A protein surface that mixes charged side chains, hydrophobic patches and exposed backbone poses a chemical problem: a binder must cover the nonpolar groups while supplying partners for the polar ones it removes from water. Here the surface belonged to a phage head-tail adaptor from Eubacteriales, and the binder was an antibody Fv.

Target sequence: MSINSNMKSLILQEYRDIITPSMARKKEWVDLENPILIAIYETDSRVNTNNVRYNESSHIGLTFSKDISAKNRLRDGNMIYNIIGVNPQGRLSQVFLKVIENVK

Starting Fv: VH: QVQLVQSGAEVKKPGASVKVSCKAFGYTFTKSAIHWVRQAPGQGLEWVGWIEPYGSKTNYAQKFQGRVTMTRDTSISTAYMELSRLRSDDTAVYYCARRDTNSGYLAIWGQGTMVTVSS VL: DIQMTQSPSSVSASVGDRVTIACRASESVNYSLNWYQQRPGKAPQLLIYAAHKLQSGVPSRFSGSGSGTDFTLTINSLQPEDFATYYCQQKSGRSSTFGGGTKLEIK

Predicted structure:
Amino acid sequence: MSINSNMKSLILQEYRDIITPSMARKKEWVDLENPILIAIYETDSRVNTNNVRYNESSHIGLTFSKDISAKNRLRDGNMIYNIIGVNPQGRLSQVFLKVIENVK
Amino acid sequence: QVQLVQSGAEVKKPGASVKVSCKAFGYTFTKSAIHWVRQAPGQGLEWVGWIEPYGSKTNYAQKFQGRVTMTRDTSISTAYMELSRLRSDDTAVYYCARRDTNSGYLAIWGQGTMVTVSS
Amino acid sequence: DIQMTQSPSSVSASVGDRVTIACRASESVNYSLNWYQQRPGKAPQLLIYAAHKLQSGVPSRFSGSGSGTDFTLTINSLQPEDFATYYCQQKSGRSSTFGGGTKLEIK
């Protein structure tokens, strides 16, 4: 199946309060233990469509997951994708992504 | 490169407790949960639970609720599993494992620790 | 906890044979299904993740298929080193469960 063969296993993150080993309290993007299987495609920035989310996106993700939302972000090694929005209707969720180079 | 090294074999009497350690090398210890899986002699794999990389939260298989405690000491990159009120059917090899950084699946396993419970 | 049922519990085969091993989940796990190989005296080694994906360094004679509740591991053209015990594992939520294992023996 072509869509399954194009899926990557990426780290899903959430922003939450943590208590560090030194007992300090802070907010941090944390890796969730269960990864997400998602196929990611670049958008064409030269095309202006009727879909505002698409026009704002650098990439579109397709995933079977129903547990992803705009409160999450994705990590692929050193690359971060912010989630602009999710259309969960249908068998595959459509995830609108904006890539950010993030050293932190 | 990434490696998990476990403490040595233990022999315990029924009713005692055992604490197995799992030391991580070659990665940032706080990035991944540590899972514990056991295997009785001649038997299959049994998931015991895991400890979350942040905030020390745990998830245990129902069978072990109330008898198992998982902890970690990030200063020495070590996770612990303590099993109390030991019974003869707790005799098993206990493995620690963690996910691969990129795929998120249990690809890195310790060598195992034999725990024998006998009177 | 989700129950995982493997079949058969053991299989005898010869070098060069094709073998399939089945795994069934008590409720849908979508694609969150892994396969492990365990040689005697060794820790388990991950073969297949996400039902279909080969772990790095795993020979292409191993393949996985299925989704939801029914999964198979296929080994094409068995090699001497493939005689081991194989386990499936679901990891779709907060907990995880292994199948009972399938011992692959030389005929």
């Amino acid at each position: 199946m072509s869509i399954n063969s194009n899926m990557k296993s990426l780290i899903l993150q959430e922003y939450r309060d943590i208590i560090t080993p030194s007992m300090a309290r802070k907010k941090e993007w944390v890796d969730l233990e269960n990864p997400i299987l998602i196929a990611i495609y670049e958008t064409d920035s030269r095309v202006n469509t009727n879909n505002v989310r698409y026009n704002e996106s650098s990439h579109i993700g397709l995933t079977f997951s129903k547990d992803i939302s705009a409160k999450n972000r994705l990590r692929d090694g050193n690359m971060i994708y912010n989630i602009i929005g999710v259309n969960p209707q249908g068998r595959l969720s459509q995830v609108f992504l904006k890539v950010i180079e993030n050293v932190k | 490169q990434v490696q998990l090294v476990q403490s040595g074999a233990e022999v315990k009497k029924p009713g005692a407790s055992v604490k197995v350690s799992c030391k991580a090398f070659g990665y940032t210890f706080t990035k991944s949960a540590i899972h514990w899986v056991r295997q009785a002699p001649g038997q299959g794999l049994e998931w015991v639970g895991w400890i979350e990389p942040y905030g020390s939260k745990t998830n245990y298989a129902q069978k072990f609720q109330g008898r198992v405690t998982m902890t970690r000491d990030t200063s020495i990159s070590t996770a612990y599993m303590e099993l109390s009120r030991l019974r003869s059917d707790d005799t098993a090899v206990y493995y620690c494992a963690r996910r691969d950084t990129n795929s998120g699946y249990l690809a890195i396993w310790g060598q195992g620790t034999m725990v024998t419970v006998s009177s | 906890d989700i129950q995982m049922t493997q079949s058969p519990s053991s299989v005898s085969a010869s070098v060069g044979d094709r073998v399939t091993i089945a795994c069934r989940a008590s409720e849908s796990v979508n694609y969150s299904l892994n396969w492990y190989q365990q040689r005697p005296g060794k820790a388990p080694q991950l073969l297949i993740y996400a039902a279909h994906k080969l772990q790095s360094g795993v020979p292409s004679r191993f393949s996985g298929s299925g989704s939801g509740t029914d999964f198979t591991l296929t080994i094409n053209s068995l090699q001497p080193e493939d005689f081991a015990t194989y386990y499936c594992q679901q990891k779709s939520g907060r907990s995880s469960t292994f199948g009972g294992g399938t011992k692959l023996e030389i005929k």

All structures and binding outcomes were computed, not measured. The prefixes H: and L: mark heavy- and light-chain residues, target residues have no prefix, and numbering runs sequentially along each chain. Each mutant was made from, and compared with, the baseline, the best design up to that point.

## Mutant 1

Applied to the starting design, H:Y54D was predicted to disfavor binding. In CDR-H2, H:Tyr54 had rested against Ile18 and Val30. The mutant could not be placed reliably on the target, but a small, charged aspartate was probably a poor match for that hydrophobic pair. Tyrosine stayed.

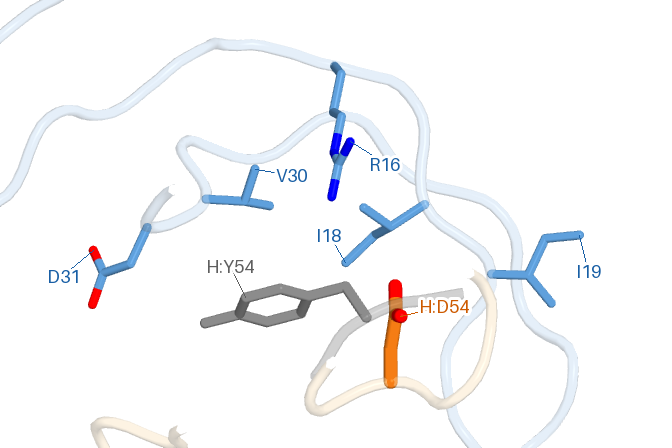
H:Y54D is overlaid on the baseline pose near Arg16, Ile18 and Val30, with the old side chain gray, the new one orange and target residues blue. Each close-up shows one of several predicted models, with close polar atoms joined by dashes; only those that persist from model to model count as bonds in the text.

## Mutant 2

The modelled interaction of the L:S32Y+L:K91R mutant gained strength over the baseline. In CDR-L1, L:Ser32 had lacked a steady partner, whereas tyrosine reached Pro35 and Leu37 and hydrogen-bonded to the Leu37 backbone. In CDR-L3, L:Arg91 kept lysine's hydrogen bond to Asn34 and added a salt bridge to Glu33 and a bond to its backbone. Greater reach plausibly helped at either position, and both replacements were kept.

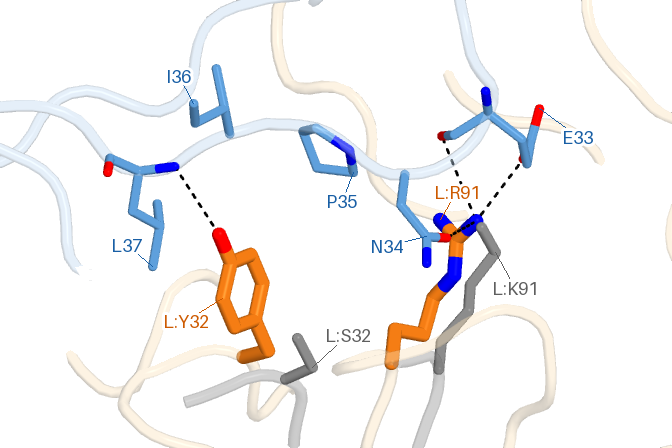
L:S32Y+L:K91R is shown with Glu33, Asn34, Pro35 and Leu37.

## Mutant 3

With L:Y31L+L:A50Y+L:G93S, predicted binding weakened. L:Leu31 touched Leu37 instead of Asn4 and Phe64, while L:Ser93 preserved a backbone hydrogen bond to Asn34. In CDR-L2, L:Tyr50 retained alanine's contact with Leu37 and added packing and a hydrogen bond at Ser9. However, H:Thr101, L:Tyr32 and L:Arg91 lost backbone-mediated bonds to Arg75, Leu37 and Glu33, respectively. Crowding around Leu37 may have shifted the interface, and the set was discarded.

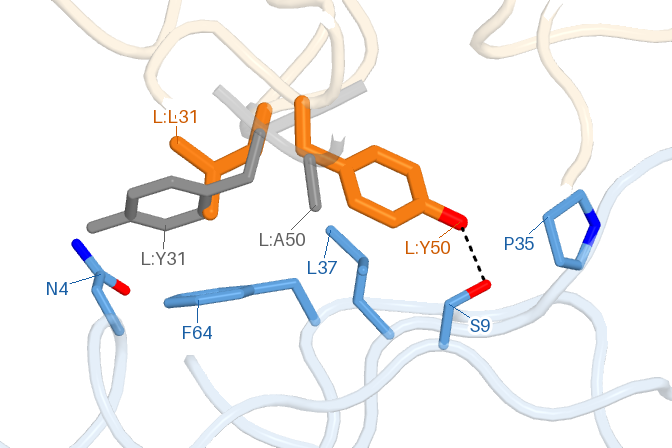
L:Y31L+L:A50Y is shown with Asn4, Ser9, Leu37 and Phe64.

## Mutant 4

For computed binding, H:K57R+H:Y105F+L:N30Y+L:Y31L was beneficial. H:Arg57 in CDR-H2 remained near the like-charged Arg16 but gained a salt bridge to Glu14. H:Phe105 in CDR-H3 still lay against Pro35, L:Tyr30 took over asparagine's contact with Phe64, and L:Leu31 reached Met7 as well as Asn4 and Phe64.

Elsewhere, H:Arg99 lost its proximity to Arg75 and hydrogen-bonded to the backbone of Leu32 and Glu33, although H:Thr101 and L:Arg91 again lost their backbone-mediated bonds. Better charge pairing may have contributed, but no single replacement could be credited. All four entered the baseline.

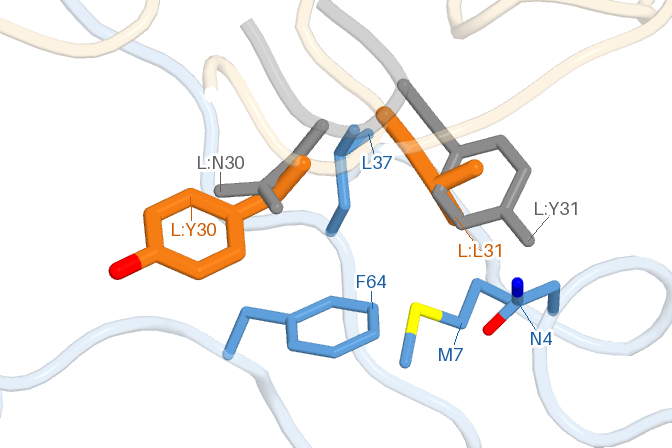
L:N30Y+L:Y31L is shown with Asn4, Met7, Leu37 and Phe64.

## Mutant 5

When L:R91K was tried, modelled binding dropped. Both side chains hydrogen-bonded to Asn34 in this background, so the contacts did not explain the difference. Positive charge alone was apparently insufficient, and arginine was retained.

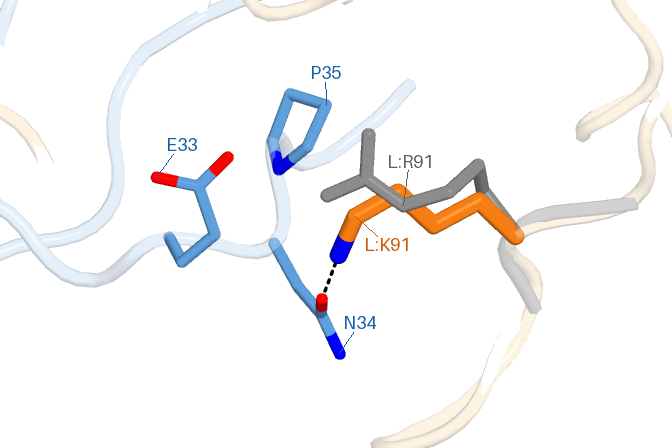
L:R91K is shown with Glu33, Asn34 and Pro35.

## Mutant 6

Applied to the baseline, H:N102D disfavored predicted binding. This CDR-H3 position only grazed Ser9 with either residue. However, H:Arg99 lost its packing against Glu33 and its bonds to the Leu32 and Glu33 backbone, and again lay near Arg75. The added negative charge may have disturbed the loop, outweighing a regained salt bridge between L:Arg91 and Glu33. Asparagine stayed.

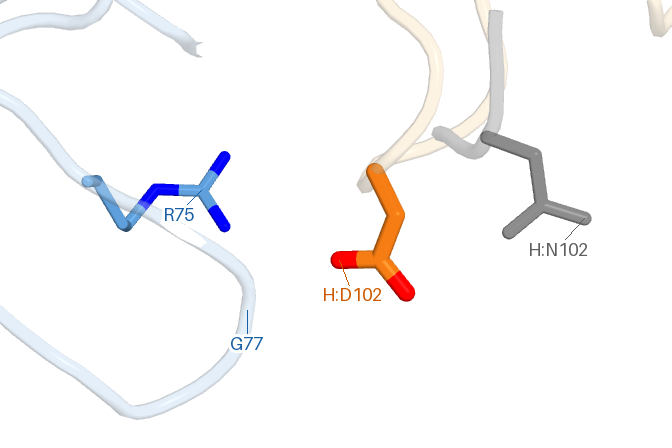
H:N102D is shown with Arg75 and Gly77.

## Mutant 7

The computed interaction of the H:R57K+H:G104P+L:R94K mutant lost much strength against the baseline. H:Lys57 gave up the Glu14 salt bridge, although L:Lys94 sat more closely against Asn34. H:Gly104 had skimmed Ser9, Glu33 and Pro35, while proline skimmed only Ser9. H:Thr101 regained its bond to Arg75, but H:Arg99 traded its backbone partners and Glu33 packing for contact with Asp31, near Arg75. Proline's rigidity in CDR-H3 and the missing salt bridge were both plausible causes. Nothing was kept.

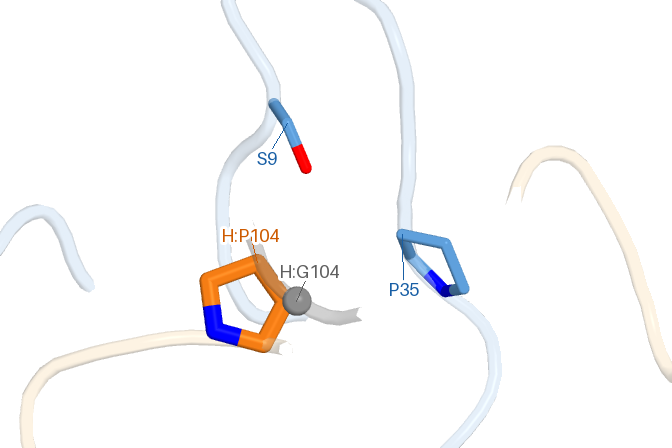
H:G104P is shown with Ser9 and Pro35.

## Mutant 8

With H:R99K+H:G104A+L:Y32W+L:R94K, predicted binding weakened greatly. No dependable pose emerged, leaving only the old contacts as a guide. Lysine probably could not reproduce the spread of hydrogen bonds from H:Arg99, and tryptophan lacked the hydroxyl of L:Tyr32, which had bonded to the Pro35 and Leu37 backbone. The other two positions had made only marginal contact. The baseline stood.

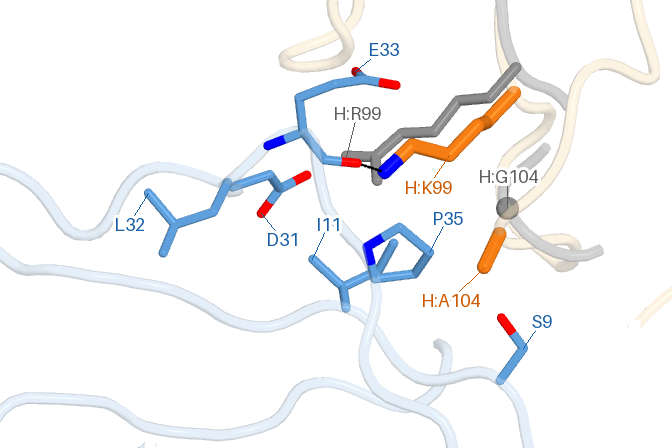
H:R99K+H:G104A is shown with Ser9, Asp31, Leu32, Glu33 and Pro35.

## Mutant 9

For modelled binding, L:S95Y was beneficial. Neither serine nor tyrosine at this CDR-L3 position touched the target consistently, so direct contacts offered no explanation. The ring may have supported the loop's shape, and it was carried forward.

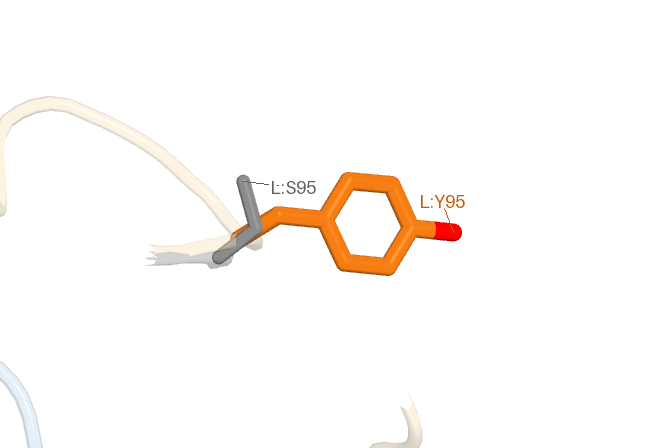
L:S95Y is shown with no target residue near enough to draw.

## Mutant 10

When H:T101D+H:G104N was tried, computed binding dropped sharply. Both CDR-H3 positions gained contacts: the H:Asp101 backbone bonded to Arg75, while H:Asn104 bonded to Ser9 and the Leu10 backbone and pressed against Pro35. Salt bridges also joined H:Lys31 to Glu28 and H:Arg99 to Asp31. Yet H:Arg99 lost its Glu33 packing and its hold on the Leu32 and Glu33 backbone, suggesting that this arrangement mattered more than the additions. The pair was rejected.

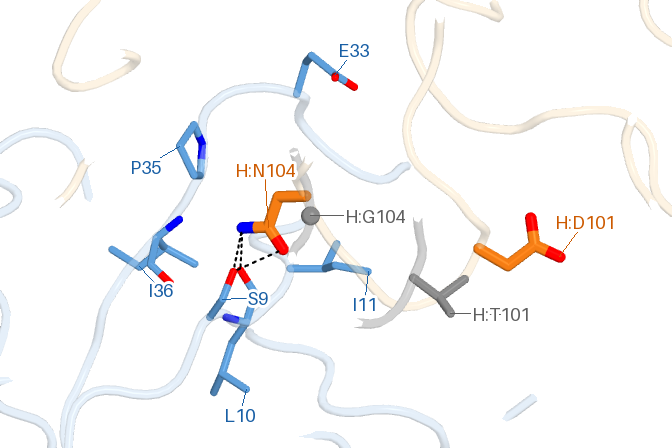
H:T101D+H:G104N is shown with Ser9, Leu10, Glu33 and Pro35.

## Mutant 11

Applied to the baseline, H:G104N+H:L106I+L:S92Y was predicted to favor binding. Where glycine had made only glancing contact, H:Asn104 bonded to the Ser9 backbone and nestled against Ile11 and Pro35. H:Ile106, like leucine, had no steady partner, and L:Tyr92 just brushed Phe64. L:Leu31 lost Phe64, and L:Gly93 lost its bond to Asn34.

This time H:Arg99 gained the Asp31 salt bridge without surrendering its backbone partners. The contrast cast suspicion on H:T101D in the preceding mutant, although asparagine was never tested alone. All three replacements were adopted.

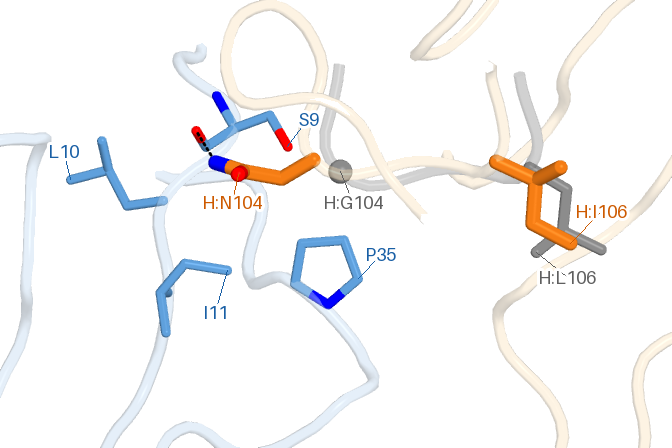
H:G104N+H:L106I is shown with Ser9, Leu10, Ile11 and Pro35.

## Mutant 12

The modelled interaction of the L:R94K mutant kept roughly the strength of the baseline. Neither basic side chain engaged the target steadily from this CDR-L3 position. This suggested that the losses in mutants 7 and 8 came from their other replacements, although the background had since changed. Arginine remained.

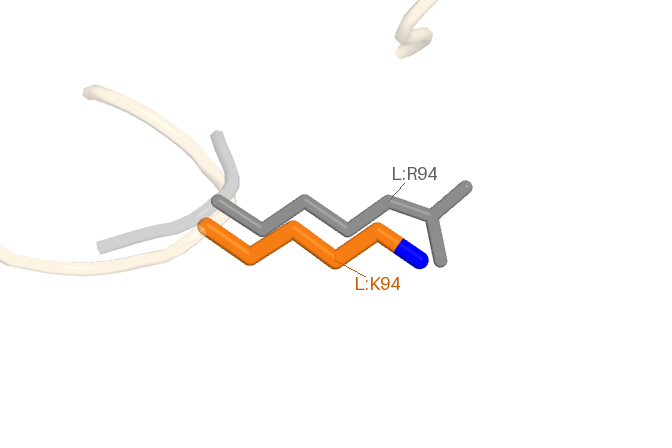
L:R94K is shown with no target residue within drawing range.

## Mutant 13

With H:N104G+L:Y30N+L:Y32S+L:R91K, predicted binding weakened severely. Each replacement restored a starting residue. H:Gly104 lost the bond to Ser9 and the close fit against Ile11 and Pro35, while L:Ser32 scarcely reached Leu37 and no longer bonded to its backbone. L:Asn30 and L:Lys91 still contacted Phe64 and Asn34, respectively. Smaller side chains probably left the interface underfilled, and L:R91K had already been unfavorable alone. None was kept.

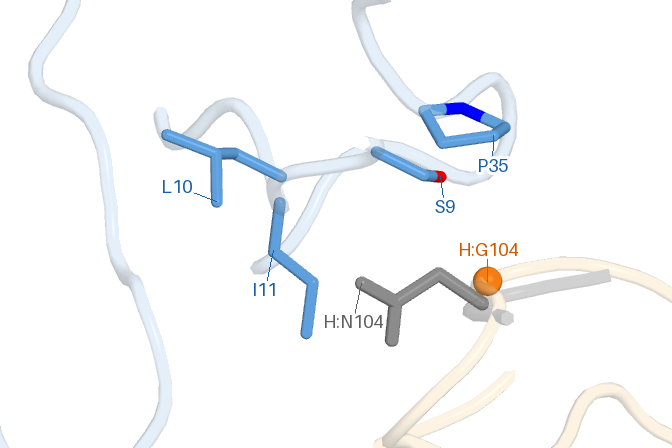
H:N104G is shown with Ser9, Leu10, Ile11 and Pro35.

## Mutant 14

For computed binding, L:K53M was essentially inconsequential. L:Lys53 in CDR-L2 had hydrogen-bonded to the Met7 backbone, whereas methionine found no lasting contact. That bond was apparently worth little, perhaps because water could replace it. The baseline kept lysine.

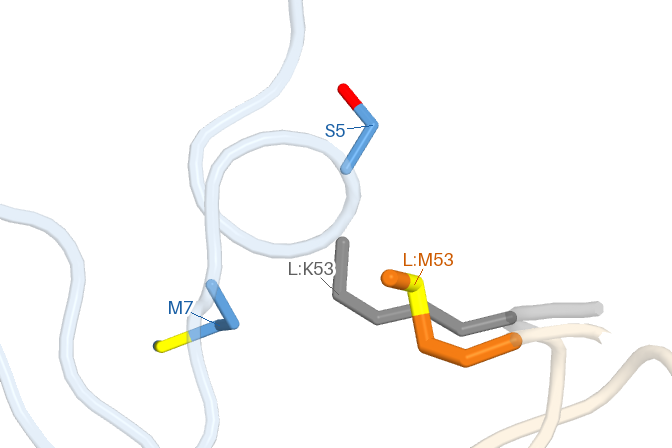
L:K53M is shown with Ser5 and Met7.

## Mutant 15

When H:Y54P+H:R99L+H:F105N+L:Y30R was tried, modelled binding dropped steeply. The mutant had no trustworthy pose. Its replacements removed the rings that had covered Ile18 and Val30, Pro35 and Leu37, and Phe64, while H:Leu99 could supply neither the charge nor the side-chain hydrogen bonds of arginine. Any of these losses could have contributed, and the set was discarded.

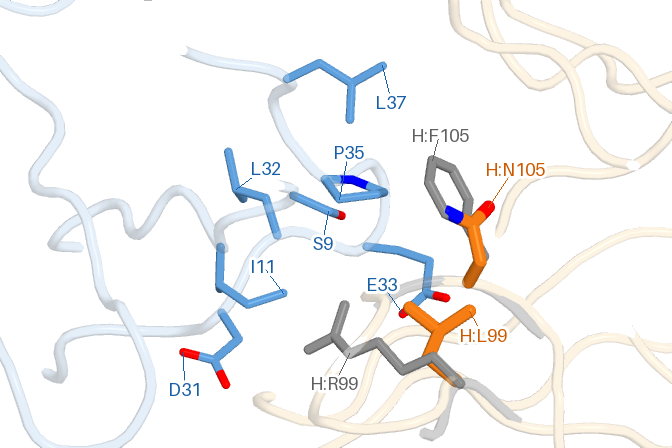
H:R99L+H:F105N is overlaid on the baseline pose near Ile11, Asp31, Glu33, Pro35 and Leu37.

## The resulting design

The best design was mutant 11, which was predicted to bind far better than the starting Fv. It carried H:K57R+H:G104N+H:Y105F+H:L106I and L:N30Y+L:Y31L+L:S32Y+L:K91R+L:S92Y+L:S95Y.

Final Fv: VH: QVQLVQSGAEVKKPGASVKVSCKAFGYTFTKSAIHWVRQAPGQGLEWVGWIEPYGSRTNYAQKFQGRVTMTRDTSISTAYMELSRLRSDDTAVYYCARRDTNSNFIAIWGQGTMVTVSS VL: DIQMTQSPSSVSASVGDRVTIACRASESVYLYLNWYQQRPGKAPQLLIYAAHKLQSGVPSRFSGSGSGTDFTLTINSLQPEDFATYYCQQRYGRYSTFGGGTKLEIK

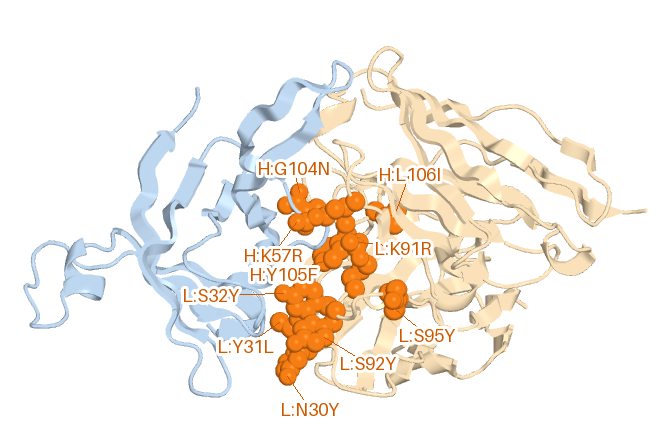
The final complex is shown with the target pale blue, the binder pale orange and side chains that differ from the start as orange spheres.

The predictions favored a polar center built on H:Arg99, which paired with Asp31 and Glu33 and bonded to the Leu32 and Glu33 backbone, while H:Ala33, H:His35 and H:Trp50 also engaged Glu33. Arginine was preferred to lysine at L:91, beside Asn34. Complementary charges at H:Glu52 and H:Arg57 met Arg16 and Glu14.

Around that center, the predictions favored covering hydrophobic patches: H:Tyr54 on Ile18 and Val30, H:Phe105 and L:Tyr32 around Pro35 and Leu37, L:Tyr30 on Phe64, and L:Leu31 on Met7. A neutral amide at H:104 reached the Ser9 backbone, and tyrosine at L:95 helped without steady contact. Many of these choices were tested only in combination, whereas L:53 and L:94 each tolerated a lone replacement.

The predictions disfavored designs that removed the contacting rings, replaced H:Arg99, or put aspartate or proline at the tested positions in its loop. Even new hydrogen bonds and salt bridges did not compensate when that arginine lost its hold on the target backbone.